Scientist: The target is a DUF5104 domain-containing protein from Eubacteriales.

Target sequence: MKLKKLLTILTSGVIILCCSCSEKSKKQEKDMSFAESPEIMVCRVIDAIASDDEAAYNNCCSGIENSYNQSFDDIYEKYAMQCREFGIDYKTKRSAEDFNLYIYNDKRDTEGFVSFVAYLEDSELVKFHIKTQYDINKKGYCIEEIIPRNAGEAAAQQSYIKENYSSVDIDNIDYK

Starting minibinder: GPAAIKDPRLRRLALKPYAQRLFPFYAAEQYDEAEAAARRMLPDLSEDLMKNFLVDARHYYLFGQ

In silico complex, binder last:
């Protein structure tokens, strides 16, 4: 009974503090895992990767249960490898505004998937293919999949993007 | 089959192996043949779901796996 009596005394003190802490723990931290537009979510995640911000990355990617997204360590390693291949210093922190962002034009996806491609501005070879999904319960878009671009047929990709994607003006997106 | 799956995310996961079967057609730039093959493989997909699948498959081929 000593442990139970000690827990009771601590519980009474903790209950008083926990009631105060519970009320204060509901302080308004913005949920960054979904947003009203898919562009906001894509800007958040590429900003997190380019600025080496694991906490921001994990927050952005927590919106979909059973996400198939790579861990931050995995995705950042692939970002760094691409940077090194093309003589780019990945350790220089960058932001979403350092990317060219493109959104797929076809708005007939009836299931709320939206596709993006992001290139680092100083190199058209460092890129991500990013998909967002509308979540009916959250009433917003979440990060669904991030595919770091591996080597491939860059000319075919660029031709396809030119024909089927539109540029997104990141400077006009309030994503923070 | 994939057509019976109601959750769009689970359906997309189930469709990914079918998308990969289209890659040889895309590598040969045989886009009409790829679509015909997709429609034979997945006859139960609605027209809207088939169109979404064909876009996804092309994107997986072009932008990575």
């Amino acid at each position: 009974m000593k442990l139970k009596k000690l827990l009771t005394i601590l519980t009474s003190g903790v209950i008083i503090l926990c009631c105060s802490c519970s009320e204060k723990s509901k302080k308004q931290e913005k949920d960054m895992s979904f947003a009203e537009s898919p562009e906001i979510m894509v800007c958040r995640v590429i900003d997190a990767i380019a600025s080496d911000d694991e906490a921001a990355y994990n927050n952005c990617c927590s919106g979909i249960e059973n996400s198939y997204n790579q861990s931050f360590d995995d995705i950042y390693e692939k970002y760094a490898m691409q940077c090194r291949e093309f003589g780019i210093d990945y350790k220089t922190k960058r932001s979403a505004e350092d990317f060219n962002l493109y959104i797929y034009n076809d708005k007939r996806d009836t299931e709320g998937f939206v596709s993006f491609v992001a290139y680092l501005e100083d190199s058209e070879l460092v890129k991500f293919h990013i998909k967002t999904q509308y979540d009916i319960n959250k009433k917003g878009y979440c990060i669904e999949e991030i595919i770091p671009r591996n080597a491939g047929e860059a000319a075919a990709q660029q031709s396809y993007i030119k024909e089927n994607y539109s540029s997104v003006d990141i400077d006009n997106i309030d994503y923070k | 089959g994939p057509a019976a799956i109601k959750d769009p995310r689970l359906r997309r996961l189930a469709l990914k192996p079918y998308a990969q079967r289209l890659f040889p057609f895309y590598a040969a730039e045989q886009y009409d043949e790829a679509e015909a093959a997709a429609r034979r493989m997945l006859p139960d997909l609605s027209e809207d779901l088939m169109k979404n699948f064909l876009v996804d498959a092309r994107h997986y081929y072009l932008f990575g796996q």

Colleague: All structures and binding changes here are computed rather than measured, reflecting how a prediction model judges each variant's interface.

Scientist: How would binding shift if the binder took on F to Y at position 63?

Colleague: It would probably weaken sharply. Binder F63, in helix 3, nestles among target V117, H129, Q157, Y160, I161 and Y165. The mutant cannot be placed reliably, so I can only infer that this largely hydrophobic pocket accommodates an added hydroxyl poorly.

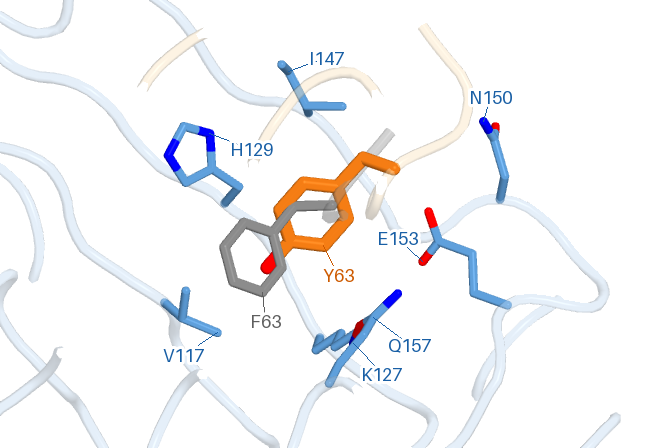
F to Y at position 63 near target V117, H129 and Q157, with the old side chain gray, the new orange and target residues blue. Only one of the repeated predictions is pictured each time, with dashes for its possible hydrogen bonds; the text goes by what most predictions agree on, which may be fewer bonds.

Scientist: What is the expected affinity change for Q to G at position 65?

Colleague: An increase, making this the working design. The glutamine at the binder's tip only grazes target I147, whereas glycine's backbone hydrogen-bonds to target K131. Its flexibility may let the tail settle closer.

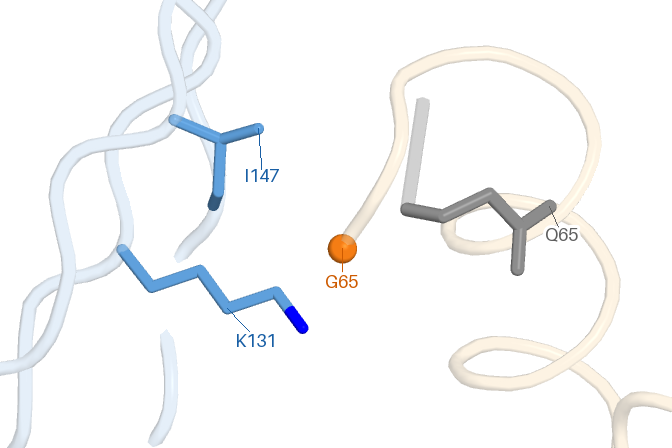
Q to G at position 65, with target K131 and I147.

Scientist: I'm worried E to G at position 29 with L to D at position 49 might wreck binding. Should I be?

Colleague: Yes, binding is predicted to worsen greatly, with no dependable pose. Binder E29, in a loop, has no lasting target contact, but L49 in helix 3 rests against target E111. Aspartate could repel that acid, or glycine could loosen the fold.

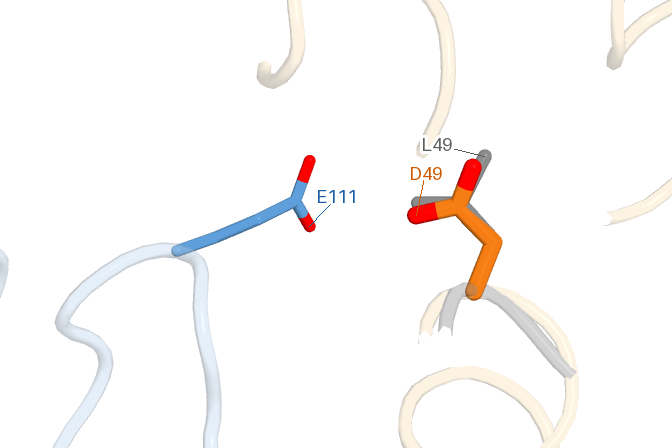
L to D at position 49, overlaid on the earlier pose beside target E111.

Scientist: How would binding respond to D to W at position 56 plus L to F at position 62?

Colleague: It would likely fall steeply. In helix 3, tryptophan trades aspartate's faint contact with target K131 for one with target F113. Phenylalanine keeps leucine's contacts with target A156, Q157 and Y160. Binder P8 loses target F113 and binder H59 loses target Y165, so the added bulk may displace neighbors.

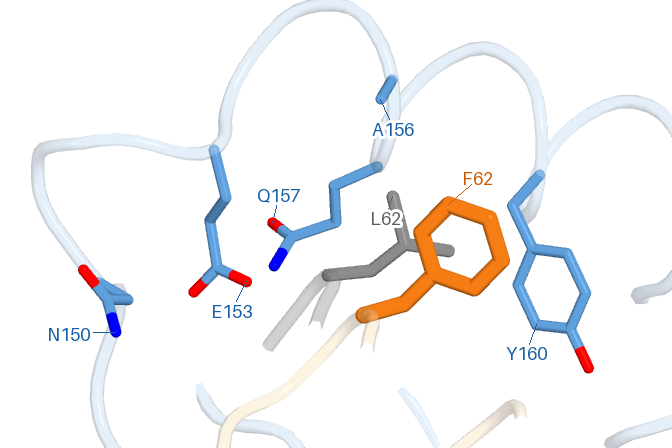
L to F at position 62, with target A156, Q157 and Y160.

Scientist: What should affinity do with L to I at position 13 and H to Q at position 59?

Colleague: It is expected to rise, and both substitutions join the working design. Neither residue at 13, in helix 1, steadily contacts the target. Binder H59 lies against target Y104, H129, Y160 and Y165, hydrogen-bonding to Y160 and Y165. Glutamine bonds to target S115, K131 and Y165. Its flexible amide may suit these polar groups, though its contribution isn't isolated.

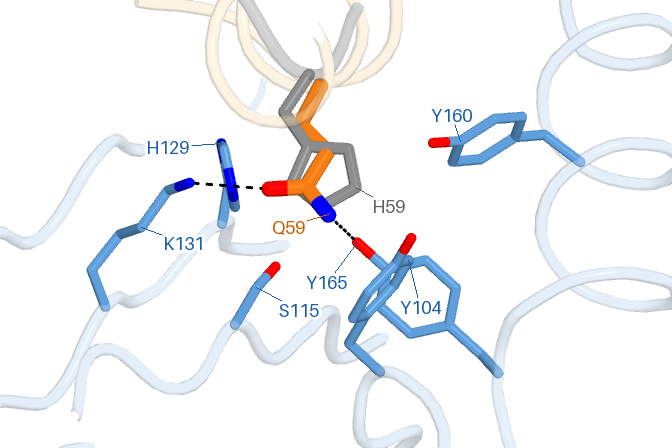
H to Q at position 59, with target S115, K131, Y160 and Y165.

Scientist: Should I worry about Y to H at position 60 with G to F at position 65?

Colleague: Yes, predicted binding drops. Histidine keeps binder Y60's hydrogen bond to target E145 but loses its packing with target H129, K131, E145 and I147. Phenylalanine finds no stable partner where glycine brushes target I147, and binder G64's backbone bond to target H129 disappears.

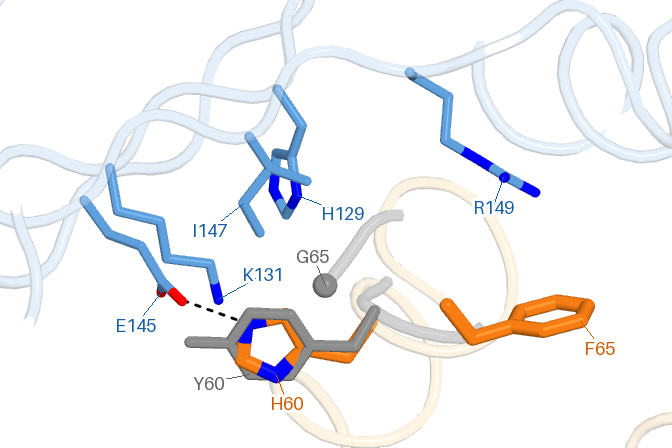
Y to H at position 60 and G to F at position 65, with target H129, E145 and I147.

Scientist: How would binding shift with P to Y at position 8 and R to L at position 12?

Colleague: It would likely weaken. In helix 1, tyrosine touches target E111 and G112 rather than proline's E111 and F113. Leucine retains target F113 and removes arginine's like-charge encounter with target K131. But binder R11 loses its salt bridge to target E111, which may outweigh that relief.

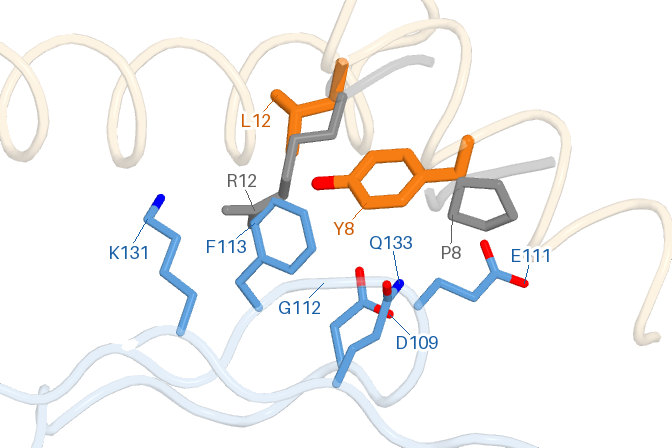
P to Y at position 8 and R to L at position 12, with target E111, F113 and K131.

Scientist: What is the expected change for R to E at position 12 with F to L at position 63?

Colleague: A large decrease in affinity. Glutamate gains a salt bridge to target K131 but sits near the target acids E144 and E145. Leucine loses phenylalanine's contacts with target V117 and Y165, suggesting an underfilled pocket. Either could be responsible.

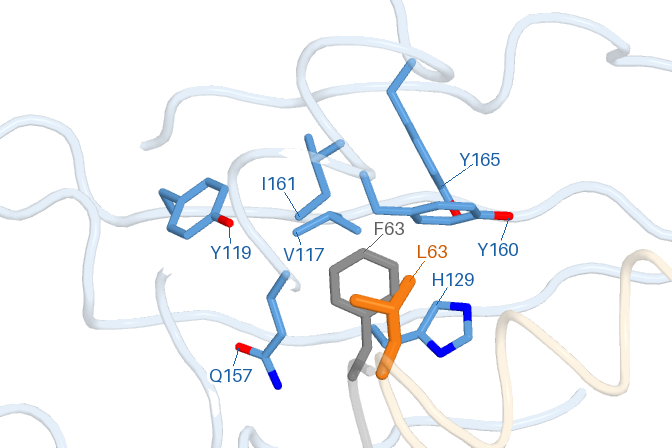
F to L at position 63, with target V117, I161 and Y165.

Scientist: Is F to Y at position 63 a concern in the current working design?

Colleague: Yes, binding is predicted to worsen. This time tyrosine has a pose, reaching target V126 but losing target Y160 and Y165, while binder G64 loses its bond to target H129. The hydroxyl may push the ring out of position.

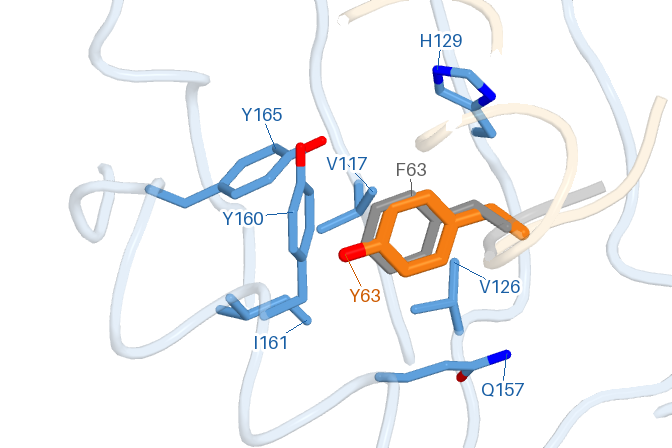
F to Y at position 63, with target V126, Y160 and Y165.

Scientist: How would binding shift with R to K at position 11?

Colleague: It would probably not shift. Both side chains reach from helix 1 to form a salt bridge with target E111, so either positive group seems adequate. The working design keeps arginine.

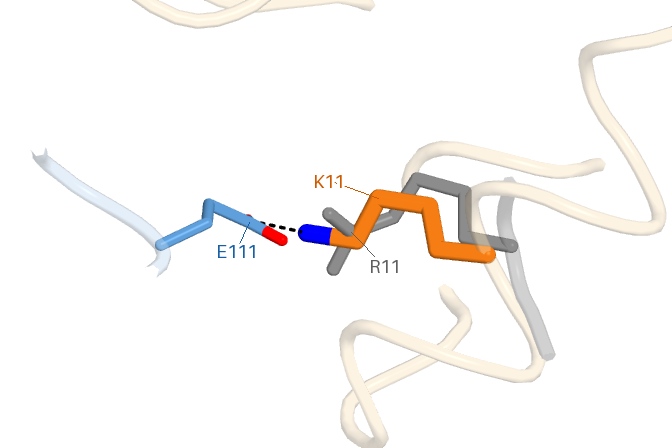
R to K at position 11, with target E111.

Scientist: What affinity change is expected for R to I at position 58 with Q to H at position 59?

Colleague: A large decrease. Isoleucine touches target Y160, as arginine does. Histidine replaces glutamine's hydrogen bonds with packing against target Y104, H129 and Y160, and binder Y60 and G64 lose target H129. That fits a preference for glutamine, although isoleucine may also contribute.

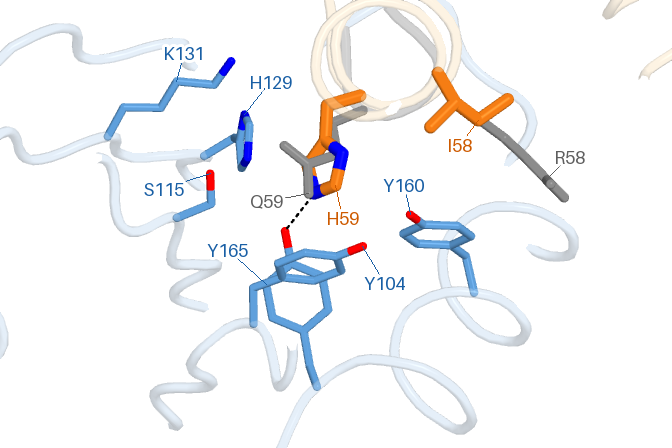
R to I at position 58 and Q to H at position 59, with target Y104, H129 and Y160.

Scientist: Could A to Q at position 19 with D to Y at position 56 damage binding?

Colleague: No, the model expects stronger binding, and this becomes the working design. Position 19, in helix 1, has no persistent target contact either way. Tyrosine gives up aspartate's salt bridge to target K131, but lies against target E111 and F113 and hydrogen-bonds to target D109 and E111. A ring with a polar tip plausibly suits that mixed surface, even though binder Q59's hydrogen bonds vanish.

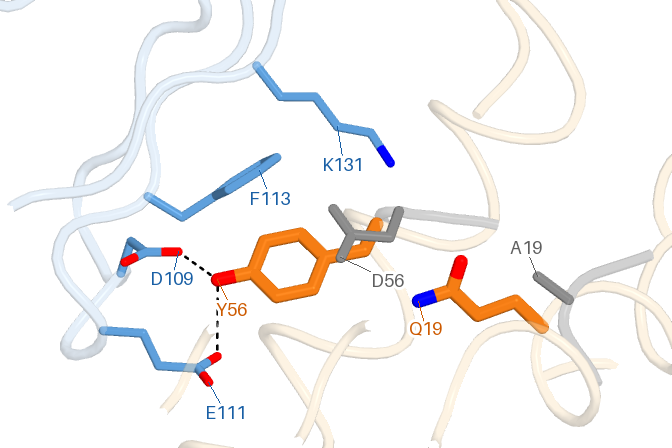
D to Y at position 56 and A to Q at position 19, with target D109, E111 and F113.

Scientist: How would binding respond to R to N at position 12 plus Q to Y at position 59?

Colleague: It would probably weaken greatly, and the mutant has no trustworthy placement. Binder R12 now touches target F113, hydrogen-bonds to target Q133 and pairs with target E144. Asparagine is shorter and uncharged, while tyrosine may crowd the site where glutamine skims target S115 and H129.

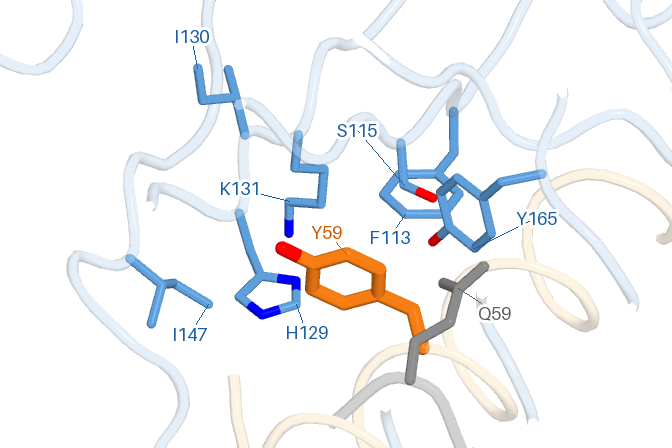
Q to Y at position 59, with target S115, H129 and Y165.

Scientist: What is expected for R to A at position 9 with G to W at position 64?

Colleague: A large loss of affinity. In helix 1, alanine loses arginine's contact with target E144 and just brushes target Y68. In the tail, tryptophan meets target I147, and the backbone bond moves from target H129 to R149. Binder Y56 also loses its bond to target D109, perhaps because the binder shifts.

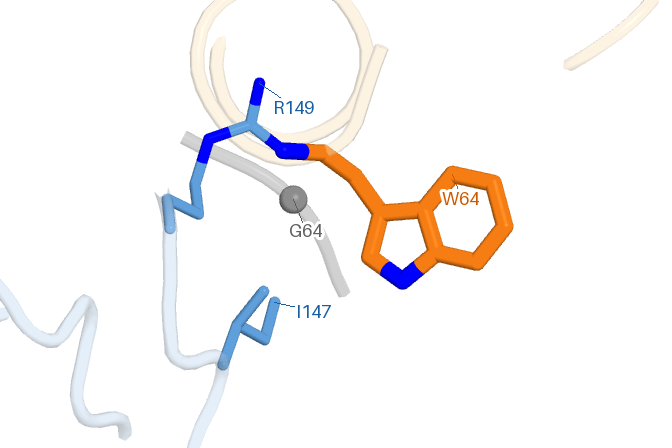
G to W at position 64, with target I147 and R149.

Scientist: I'm uneasy about Y to E at position 56 with Y to W at position 61. Should I be?

Colleague: Yes, binding is predicted to decline. Glutamate still touches target F113, but loses tyrosine's hydrogen bonds and brings negative charge near target D109. Neither ring at 61, also in helix 3, engages the target consistently, so position 56 is the likelier cause.

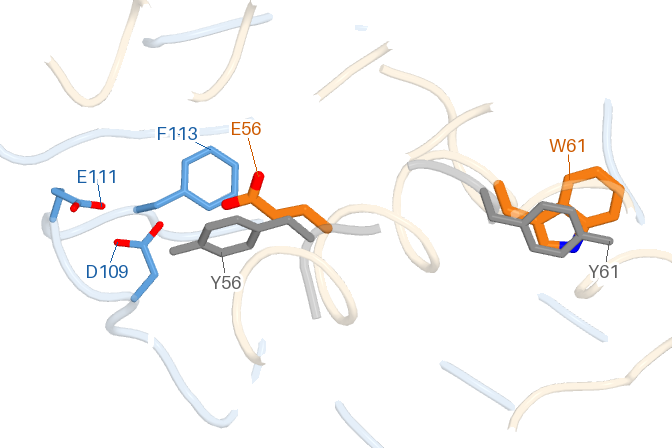
Y to E at position 56 and Y to W at position 61, with target D109, E111 and F113.

Scientist: How would binding shift with Y to D at position 56 and G to R at position 65?

Colleague: It would likely weaken. Aspartate loses tyrosine's bonds and hardly reaches target F113. Arginine keeps glycine's backbone bond to target K131, touches target I147 and forms a salt bridge with target E145, but binder K16 loses its own bridge there. The arginine may merely replace an existing pairing.

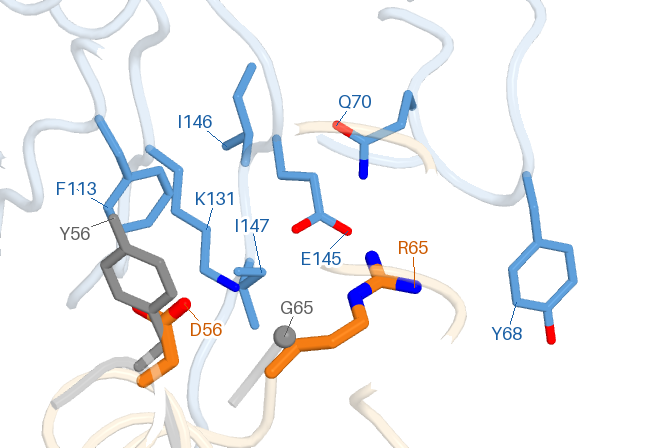
Y to D at position 56 and G to R at position 65, with target F113, K131 and E145.

Scientist: What is the expected affinity change for Y to I at position 56 alone?

Colleague: A decrease. Isoleucine maintains contact with target F113 but cannot make tyrosine's hydrogen bonds to target D109 and E111. This isolates tyrosine's advantage over isoleucine and suggests hydrophobic contact alone falls short.

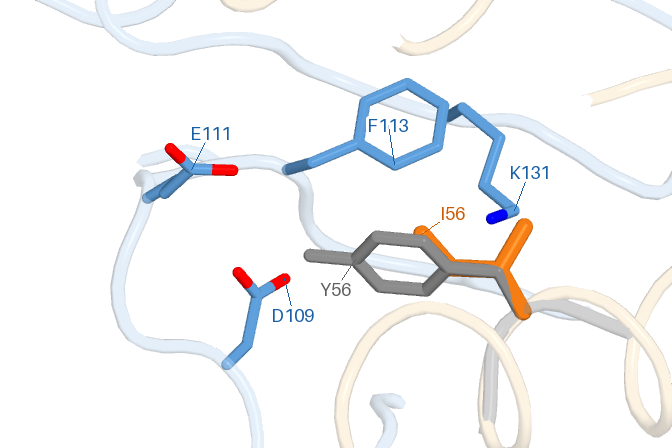
Y to I at position 56, with target D109, E111 and F113.

Scientist: Might D to R at position 48 with Y to D at position 60 wreck binding?

Colleague: No, it should enhance predicted binding, and both substitutions are kept. In helix 3, aspartate 48 only grazes target T110, whereas arginine forms salt bridges with target D109 and E111. Binder Y60 has by now no stable contact, and its replacement pairs with target K131. Binder N52 gains hydrogen bonds to target R108 and the D109 backbone, though Y56 loses its D109 bond. Both new charges complement the target, so neither gets sole credit.

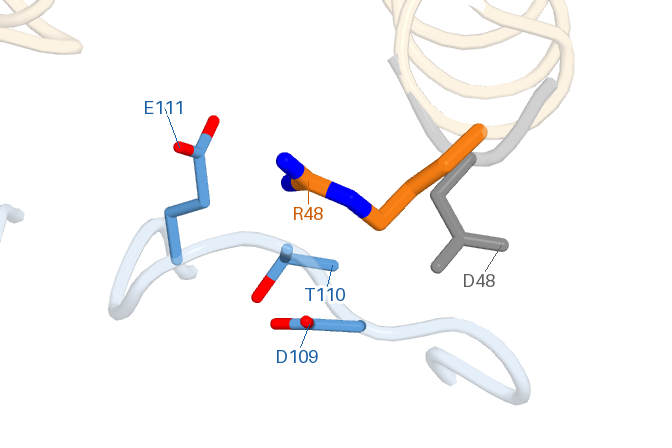
D to R at position 48, with target D109, T110 and E111.

Scientist: Which design comes out best overall?

Colleague: That last mutant, with a confidently modelled interface and predicted binding far above the starting design's. It carries I13, Q19, R48, Y56, Q59, D60 and G65.

Final sequence: GPAAIKDPRLRRIALKPYQQRLFPFYAAEQYDEAEAAARRMLPDLSERLMKNFLVYARQDYLFGG

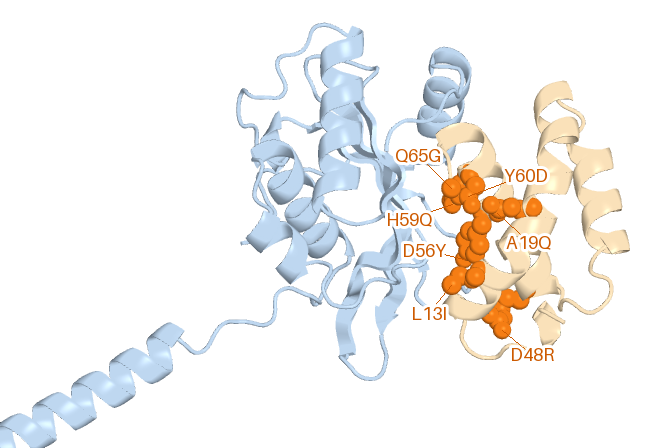
The final complex, with the target pale blue, the binder pale orange and side chains that differ from the start as orange spheres.

Scientist: So what does this target want from a binder?

Colleague: The predictions favor an interface carried by helix 3 and supported by helix 1. Binder F63 fills the pocket around target V117, I161 and Y165, with binder R58 and L62 against target Y160. They favor tyrosine at binder 56 beside target F113, a flexible amide at 59 near target S115, and glycines at 64 and 65.

They also favor matched charges: binder R48 and arginine or lysine at 11 facing the target's D109 to E111 loop, binder R12 and K16 facing target E144 and E145, and binder D60 facing target K131.

They disfavor tyrosine at binder 63 and isoleucine at 56. With less certainty, since these come from paired substitutions, they argue against acids at 12, 49 or 56, leucine at 63, rings at 59, tryptophan at 56 and bulky residues in the tail.